Client: The target is a Cu-Zn family superoxide dismutase from Actinomycetes.

Its sequence is: MRISTARRRTAAVATAVAALALTAPAASATPDNDPPRSSHGVFQPYGEDADAVTYDRKQVPVGSEGSVTSLSHGAHTKVLAKFTGLRPNRNYGAHVHTRPCGKTGSAAGPHFQQDEAPEGVSGDPTYANPGNEIWLDFRTDAEGNAVSGALGDWNPAEGTANSVVIHEHLTRTAPGEAGEAGPRLACLNVRF

The starting minibinder is: MKRAELRALRERLVEALPGIRADRLTDEAIERAREFGPGLPPEQKLQARIVFAPFEDHLDPNDPEDQAFLEAAYAEYRRSSR

The two are predicted to dock like this:
């Protein structure tokens, strides 16, 4: 009884296994290889080409400026904001919003949230908090200037975060009012 | 860095850095800023570090993307300080 075919198949199988070892793993491209991004604007009344819009000239004067620099890299998003020429010695709220600036503050849409609150949920600190949103609240110095920074332990999905909005009040944190900061005073278009 | 040298540097930076929150000018942030990367003068390193203090635990001085982020942010900081 001579089964010569089984011994030939063993040699062929060894050769096929070596060929499979050369297949590259499906590379998970890290979505955060992008360089840092910077956005800058001079606050002015709404115009279709404006990168920065003031809705309240008394609190965000025409000619005041905003700059935002961000890096989404590794598991983190770093954000730094600078504002100049605002009212001196006062607090402002500020957050990243989902949409670009428009004719009114509402055009910027809601706060960016990494984990989006269910429909009909608002003011819930489970979702409206500095770990799930990007809060940039600041206090101006005697010359109306400020710097603020934030960190996310995530990277925003492309196209989901498109502006920074300045609010009249510091951001509230209590249940029922979490994320509230009063009227939208100004908006800066920002690429994240 | 000696304590007296560090104090003097802090005082100069408080005067030069508009809008910097006083609570971000810690001795630790100043020491870390002096260690951050070659190329910048010590005072400019300190300015950059203090501006980025909220996320300093997530900055790697040997990561070229983190260095690029600091340079971009510092360039924007200097834009309107003239």
């Amino acid at each position: 009884m001579r089964i010569s075919t089984a011994r030939r198949r063993t040699a062929a199988v060894a050769t096929a296994v070596a060929a499979l070892a050369l297949t590259a793993p499906a590379a998970s491209a890290t979505p955060d290889n992008d360089p840092p991004r910077s956005s800058h604007g001079v606050f002015q009344p709404y115009g279709e080409d404006a990168d920065a819009v003031t809705y309240d000239r008394k609190q965000v004067p025409v000619g005041s400026e905003g700059s935002v620099t961000s890096l989404s890299h590794g598991a983190h998003t770093k954000v730094l904001a600078k504002f100049t020429g605002l009212r001196p010695n006062r607090n402002y709220g500020a957050h990243v919003h989902t949409r670009p600036c428009g004719k009114t503050g509402s055009a910027a849409g809601p706060h960016f949230q990494q984990d989006e609150a269910p429909e009909g949920v608002s003011g819930d600190p489970t979702y409206a908090n500095p770990g799930n949103e990007i809060w940039l609240d600041f206090r101006t110095d005697a010359e109306g200037n400020a710097v603020s920074g934030a960190l996310g332990d995530w990277n925003p999905a492309e196209g989901t975060a498109n502006s920074v909005v300045i609010h009249e009040h510091l951001t509230r944190t209590a249940p029922g009012e979490a994320g509230e900061a009063g009227p939208r005073l100004a908006c800066l278009n920002v690429r994240f | 860095m000696k304590r007296a040298e560090l104090r003097a540097l802090r005082e100069r930076l408080v005067e030069a850095l508009p809008g910097i929150r006083a609570d971000r000018l810690t001795d630790e942030a100043i020491e870390r800023a002096r260690e951050f990367g070659p190329g910048l003068p010590p005072e400019q390193k300190l300015q950059a570090r203090i501006v980025f203090a909220p996320f300093e635990d997530h900055l790697d001085p040997n990561d070229p993307e983190d260095q690029a982020f600091l340079e971009a942010a510092y360039a924007e900081y200097r834009r309107s300080s003239r």

Consultant: All structures and changes in binding discussed here are computed, not measured.

Client: The first step mutates the binder with G19→E, F55→A and F69→L. What happens?

Consultant: The set is expected to hurt binding. It adds an acid to a loop and removes aromatic rings from another loop and helix 4. Neither design has a reliable placement on the target, so contacts cannot say why. The starting design remains the current lead.

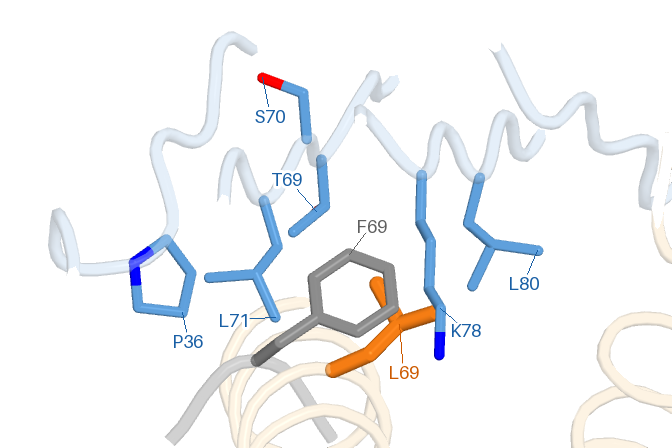
F69→L near target T69, L71 and L80, with the old side chain gray, the new one orange and target residues blue. Only one of the repeated predictions is pictured each time, with dashes for its possible hydrogen bonds; the text counts only contacts that most of the models share.

Client: What about R24→M in a loop and A73→H in helix 4?

Consultant: These are also expected to hurt. A positive charge goes and a small side chain becomes a polar ring, but there is no dependable interface to interpret.

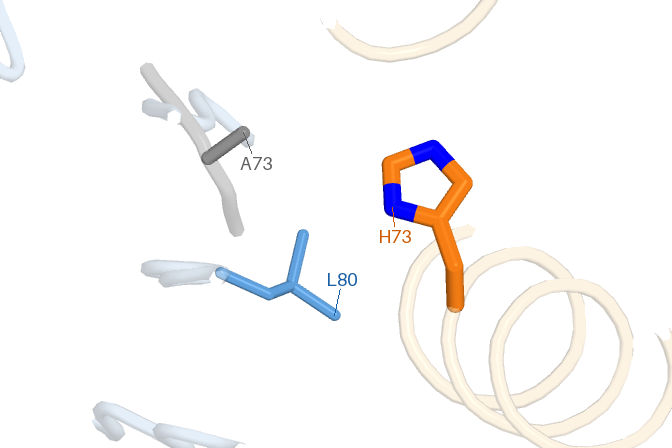
A73→H near target L80, with the old binder laid onto the new pose.

Client: And F55→L with A68→Y?

Consultant: Binding is expected to suffer. The loop loses a ring and helix 4 gains one, while the binder's position stays uncertain.

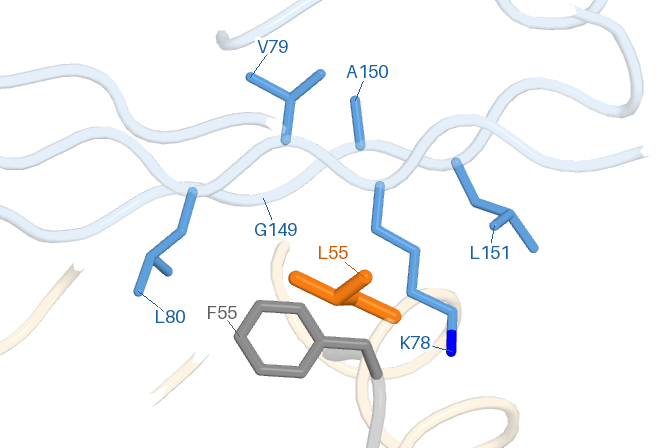
F55→L near target K78, L80 and L151.

Client: Suppose leucines go in, with G19→L and A73→L?

Consultant: That is expected to hurt too. The added hydrophobic bulk in the loop and helix 4 yields no well-defined complex.

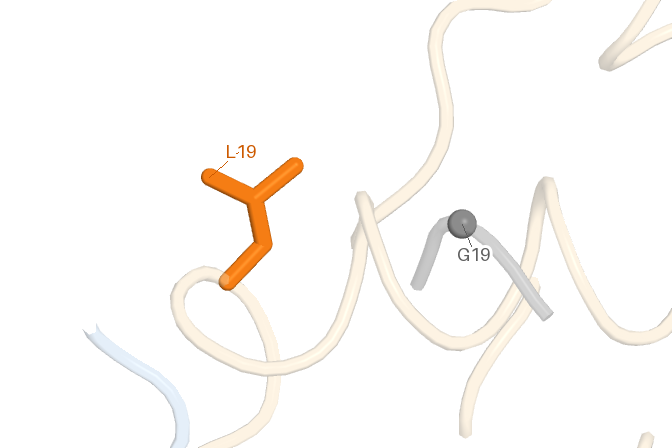
G19→L, with the old binder laid onto the new pose and no target residue close enough to draw.

Client: How does F55→A fare alongside E76→Y?

Consultant: The pair is expected to hurt. It trims the loop side chain and swaps a helix 4 acid for an aromatic, again without trustworthy contacts. None of these mutations is kept.

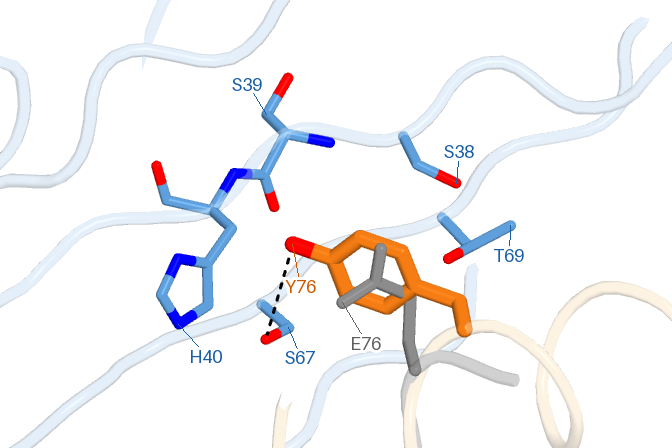
E76→Y near target S38, H40 and S67.

Client: What do E65→A and Y77→F, both in helix 4, do?

Consultant: They are expected to help greatly, and this becomes the current lead. The binder now has a well-defined place on the target's strands. Its A65 rests against target L71 and H73. Its F77 lies against target L80, A81, K82 and V147, with a backbone hydrogen bond to K82. Shedding a charge and a hydroxyl plausibly suits these partly hydrophobic patches, since polar groups are costly to shield from water. The step does not separate the two contributions.

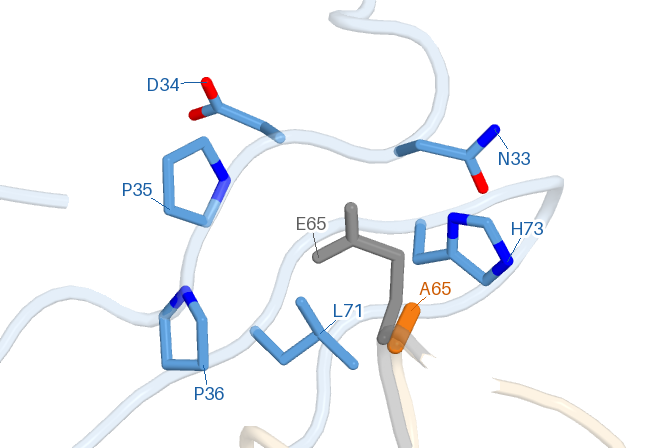
E65→A near target P36, L71 and H73.

Client: From that lead, what about F69→L, A72→N and F77→N?

Consultant: Expect these to hurt badly. In the lead, binder F69 covers target T69, S70, L71, K78, V79 and L80, binder A72 touches target P36, and binder F77 reaches target L80 and V147. The variant has no reliable placement. A smaller leucine and polar asparagines probably cannot replace that nonpolar packing along helix 4.

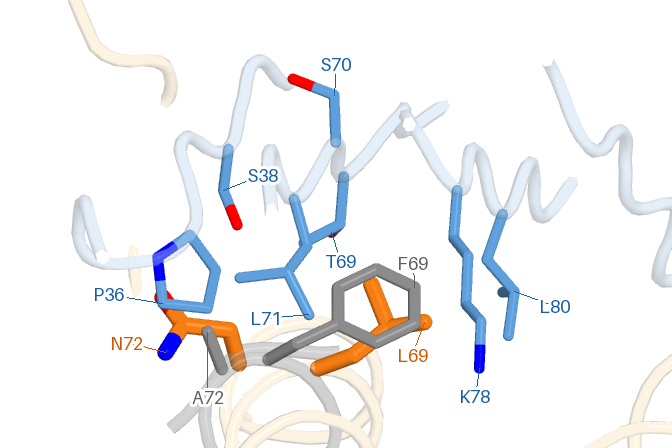
F69→L and A72→N near target P36, T69, L71 and L80.

Client: What if the side chains stay aromatic, with F55→W and F69→Y?

Consultant: This is also expected to hurt severely. Binder F55 ordinarily nestles among target K78, L80, G149, A150 and L151. With a larger ring there and a hydroxyl added at 69, the complex becomes uncertain. At least one site may be selective about size or polarity.

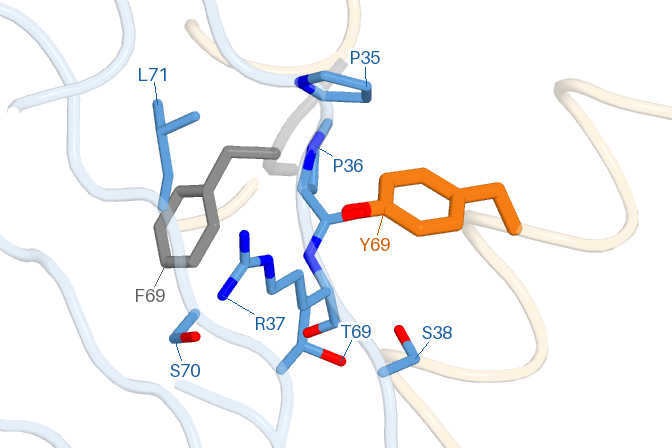
F69→Y near target P36, T69 and L71, with the variant laid onto the earlier pose.

Client: And D66→Y with F69→T?

Consultant: A large loss in binding is expected. Binder D66 forms a salt bridge with target K78, which neutral tyrosine cannot do, and threonine offers much less packing surface than phenylalanine. Either could explain why the binder no longer settles convincingly.

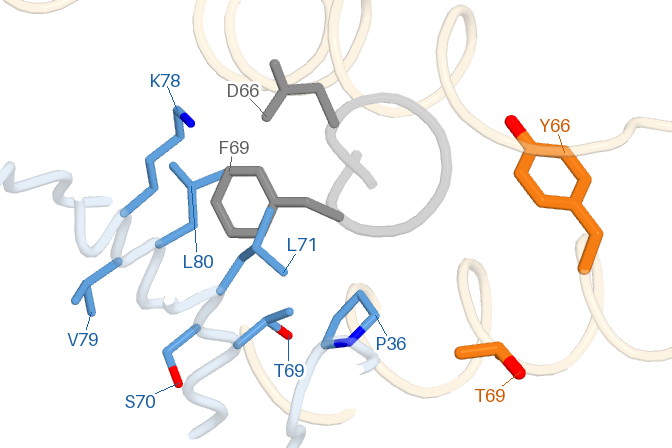
F69→T and D66→Y near target L71, K78 and L80, with the variant laid onto the earlier pose.

Client: How about D66→N with F77→Y?

Consultant: They are expected to hurt, so the current lead stays. The salt bridge to target K78 becomes a hydrogen bond. Binder Y77 keeps target K82 and V147 but leaves L80 and A81. The binder also shifts, parting its P54 from target A150 and its H58 from target H76. Lost charge pairing and poorer packing are both plausible causes. Still, a defined complex survives, so it does not strictly require phenylalanine at 77.

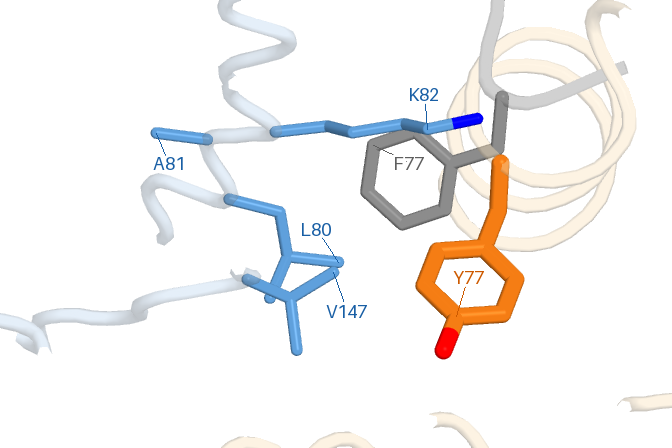
F77→Y near target L80, A81, K82 and V147.

Client: What comes of V51→A in helix 3 and R78→A in helix 4?

Consultant: This step is expected to help, and both mutations join the current lead. Binder V51 touches target V147, whereas A51 touches both V147 and S148. The binder moves, and its F55 loses target G149. A smaller side chain may let helix 3 sit closer to the strand. Binder position 78 has no lasting contact before or after, but its contribution cannot be excluded.

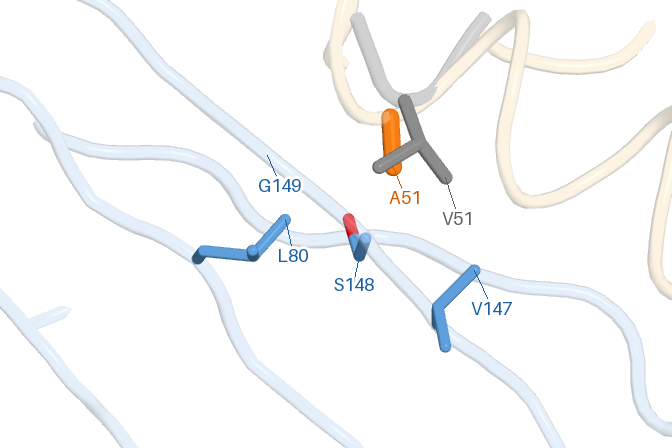
V51→A near target L80, V147, S148 and G149.

Client: Next, A68→L, Y74→R and S81→R?

Consultant: Together they are expected to help substantially, and all are carried forward. In helix 4, L68 meets target P36 as alanine does, while position 74 has no persistent contact either way. In the binder's tail, S81 grazes target E65 and T84, but R81 finds no steady partner.

Those local contacts explain little. However, the binder repositions, bringing its L13 against target R139 and its L17 against target D137 and F138. Meanwhile its A73 leaves target T69 and its F77 leaves target L80. The newly engaged patch may account for the gain, though no single mutation can be credited.

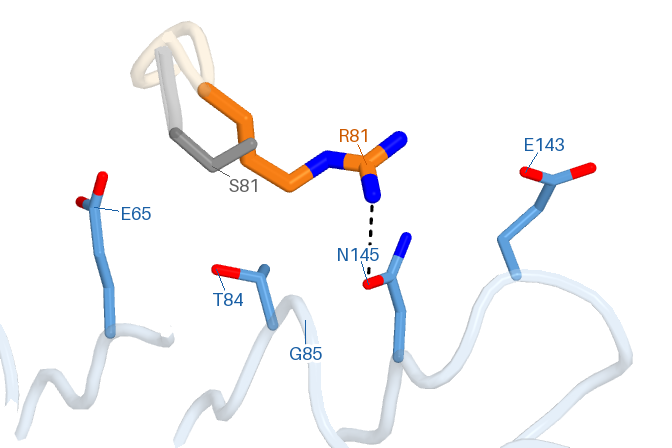
S81→R near target E65, T84 and N145.

Client: What about A51→W with D63→R?

Consultant: That is expected to hurt a great deal, leaving no reliable complex. Tryptophan probably crowds target V147 and S148, where alanine fits. Binder D63, in a loop, touches and hydrogen-bonds to target H73, an arrangement that a long, positive arginine may disrupt.

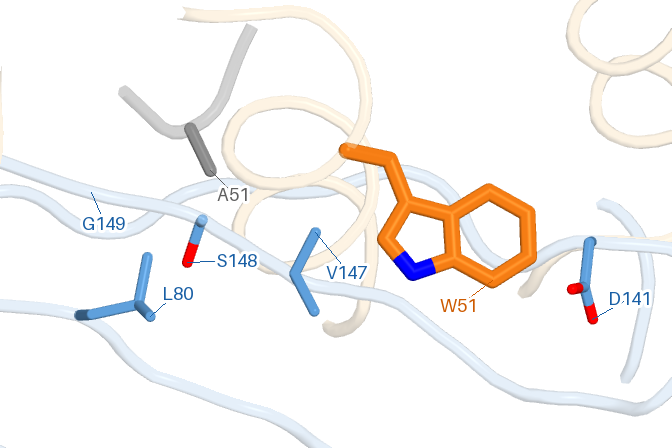
A51→W near target L80, V147 and S148, with the variant laid onto the earlier pose.

Client: And F36→H, E43→I and R79→G?

Consultant: Binding is expected to suffer heavily. In the lead, the binder's loop residue F36 lies against target L80 and V147, and its helix 3 residue E43 meets target D141. Its R79, just past helix 4, touches target H40 and makes a backbone hydrogen bond to target K82. None of the replacements holds a contact. The binder shifts, and although its F77 regains target L80, its L13 and L17 disengage. Histidine may be too polar for that hydrophobic patch, and glycine may loosen the tail.

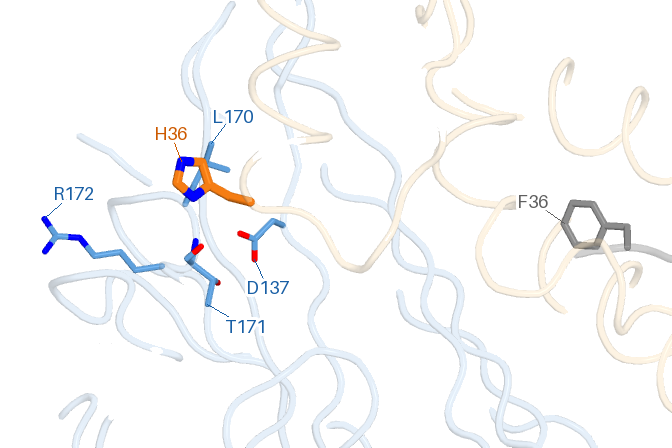
F36→H near target D137, L170 and T171, with the old binder laid onto the new pose.

Client: What do R12→Y in helix 1 and R79→N do?

Consultant: They are expected to hurt sharply. Binder R12 sits near the like-charged target R139, so replacing it might relieve repulsion, but neither Y12 nor N79 holds on to the target. Binder L13 and F36 lose their packing too. New contacts from binder R21 to target P130, and from binder R24 to target L151 and, through a salt bridge, D153, apparently fail to compensate.

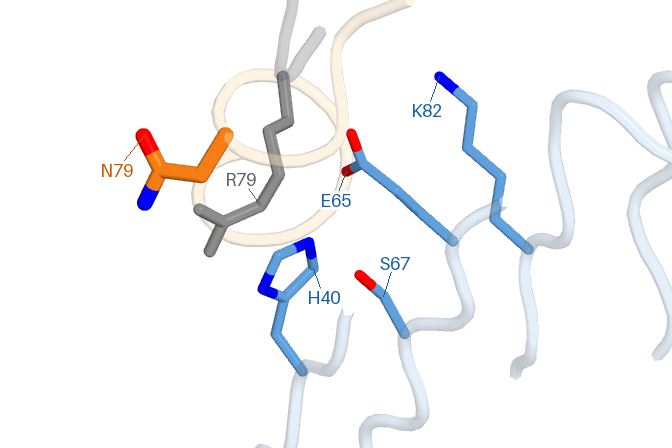
R79→N near target H40, E65, S67 and K82.

Client: Which design comes out best overall?

Consultant: The one carrying V51→A, E65→A, A68→L, Y74→R, Y77→F, R78→A and S81→R, which is predicted to bind far better than the start.

Its sequence is: MKRAELRALRERLVEALPGIRADRLTDEAIERAREFGPGLPPEQKLQARIAFAPFEDHLDPNDPADQLFLEAARAEFARSRR

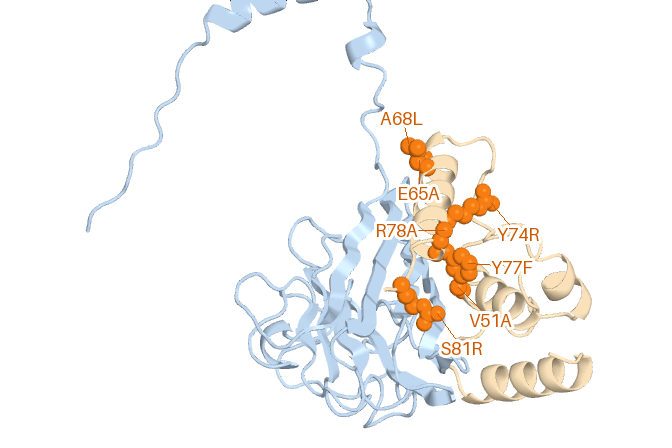
The whole final complex, target pale blue and binder pale orange, with side chains that differ from the start as orange spheres.

Client: So what does this target want from a binder?

Consultant: The predictions favor hydrophobic cover for its strands around L71, L80, V147 and L151, supplied by binder F36, F52, F55, F69 and F77, with small side chains at 51 and 65. Binder L13, L17 and P18 extend the interface toward target W135 and D137 to R139. Among polar contacts, they favor binder aspartates at 66 and 63, facing target K78 and H73, and backbone hydrogen bonds from binder E76, F77 and R79 to target K82.

They argue against replacing binder F69, adding bulk at 51, making 36 or 77 more polar, or giving up D66 or R79. Because the mutations come in groups, each of these preferences remains an inference.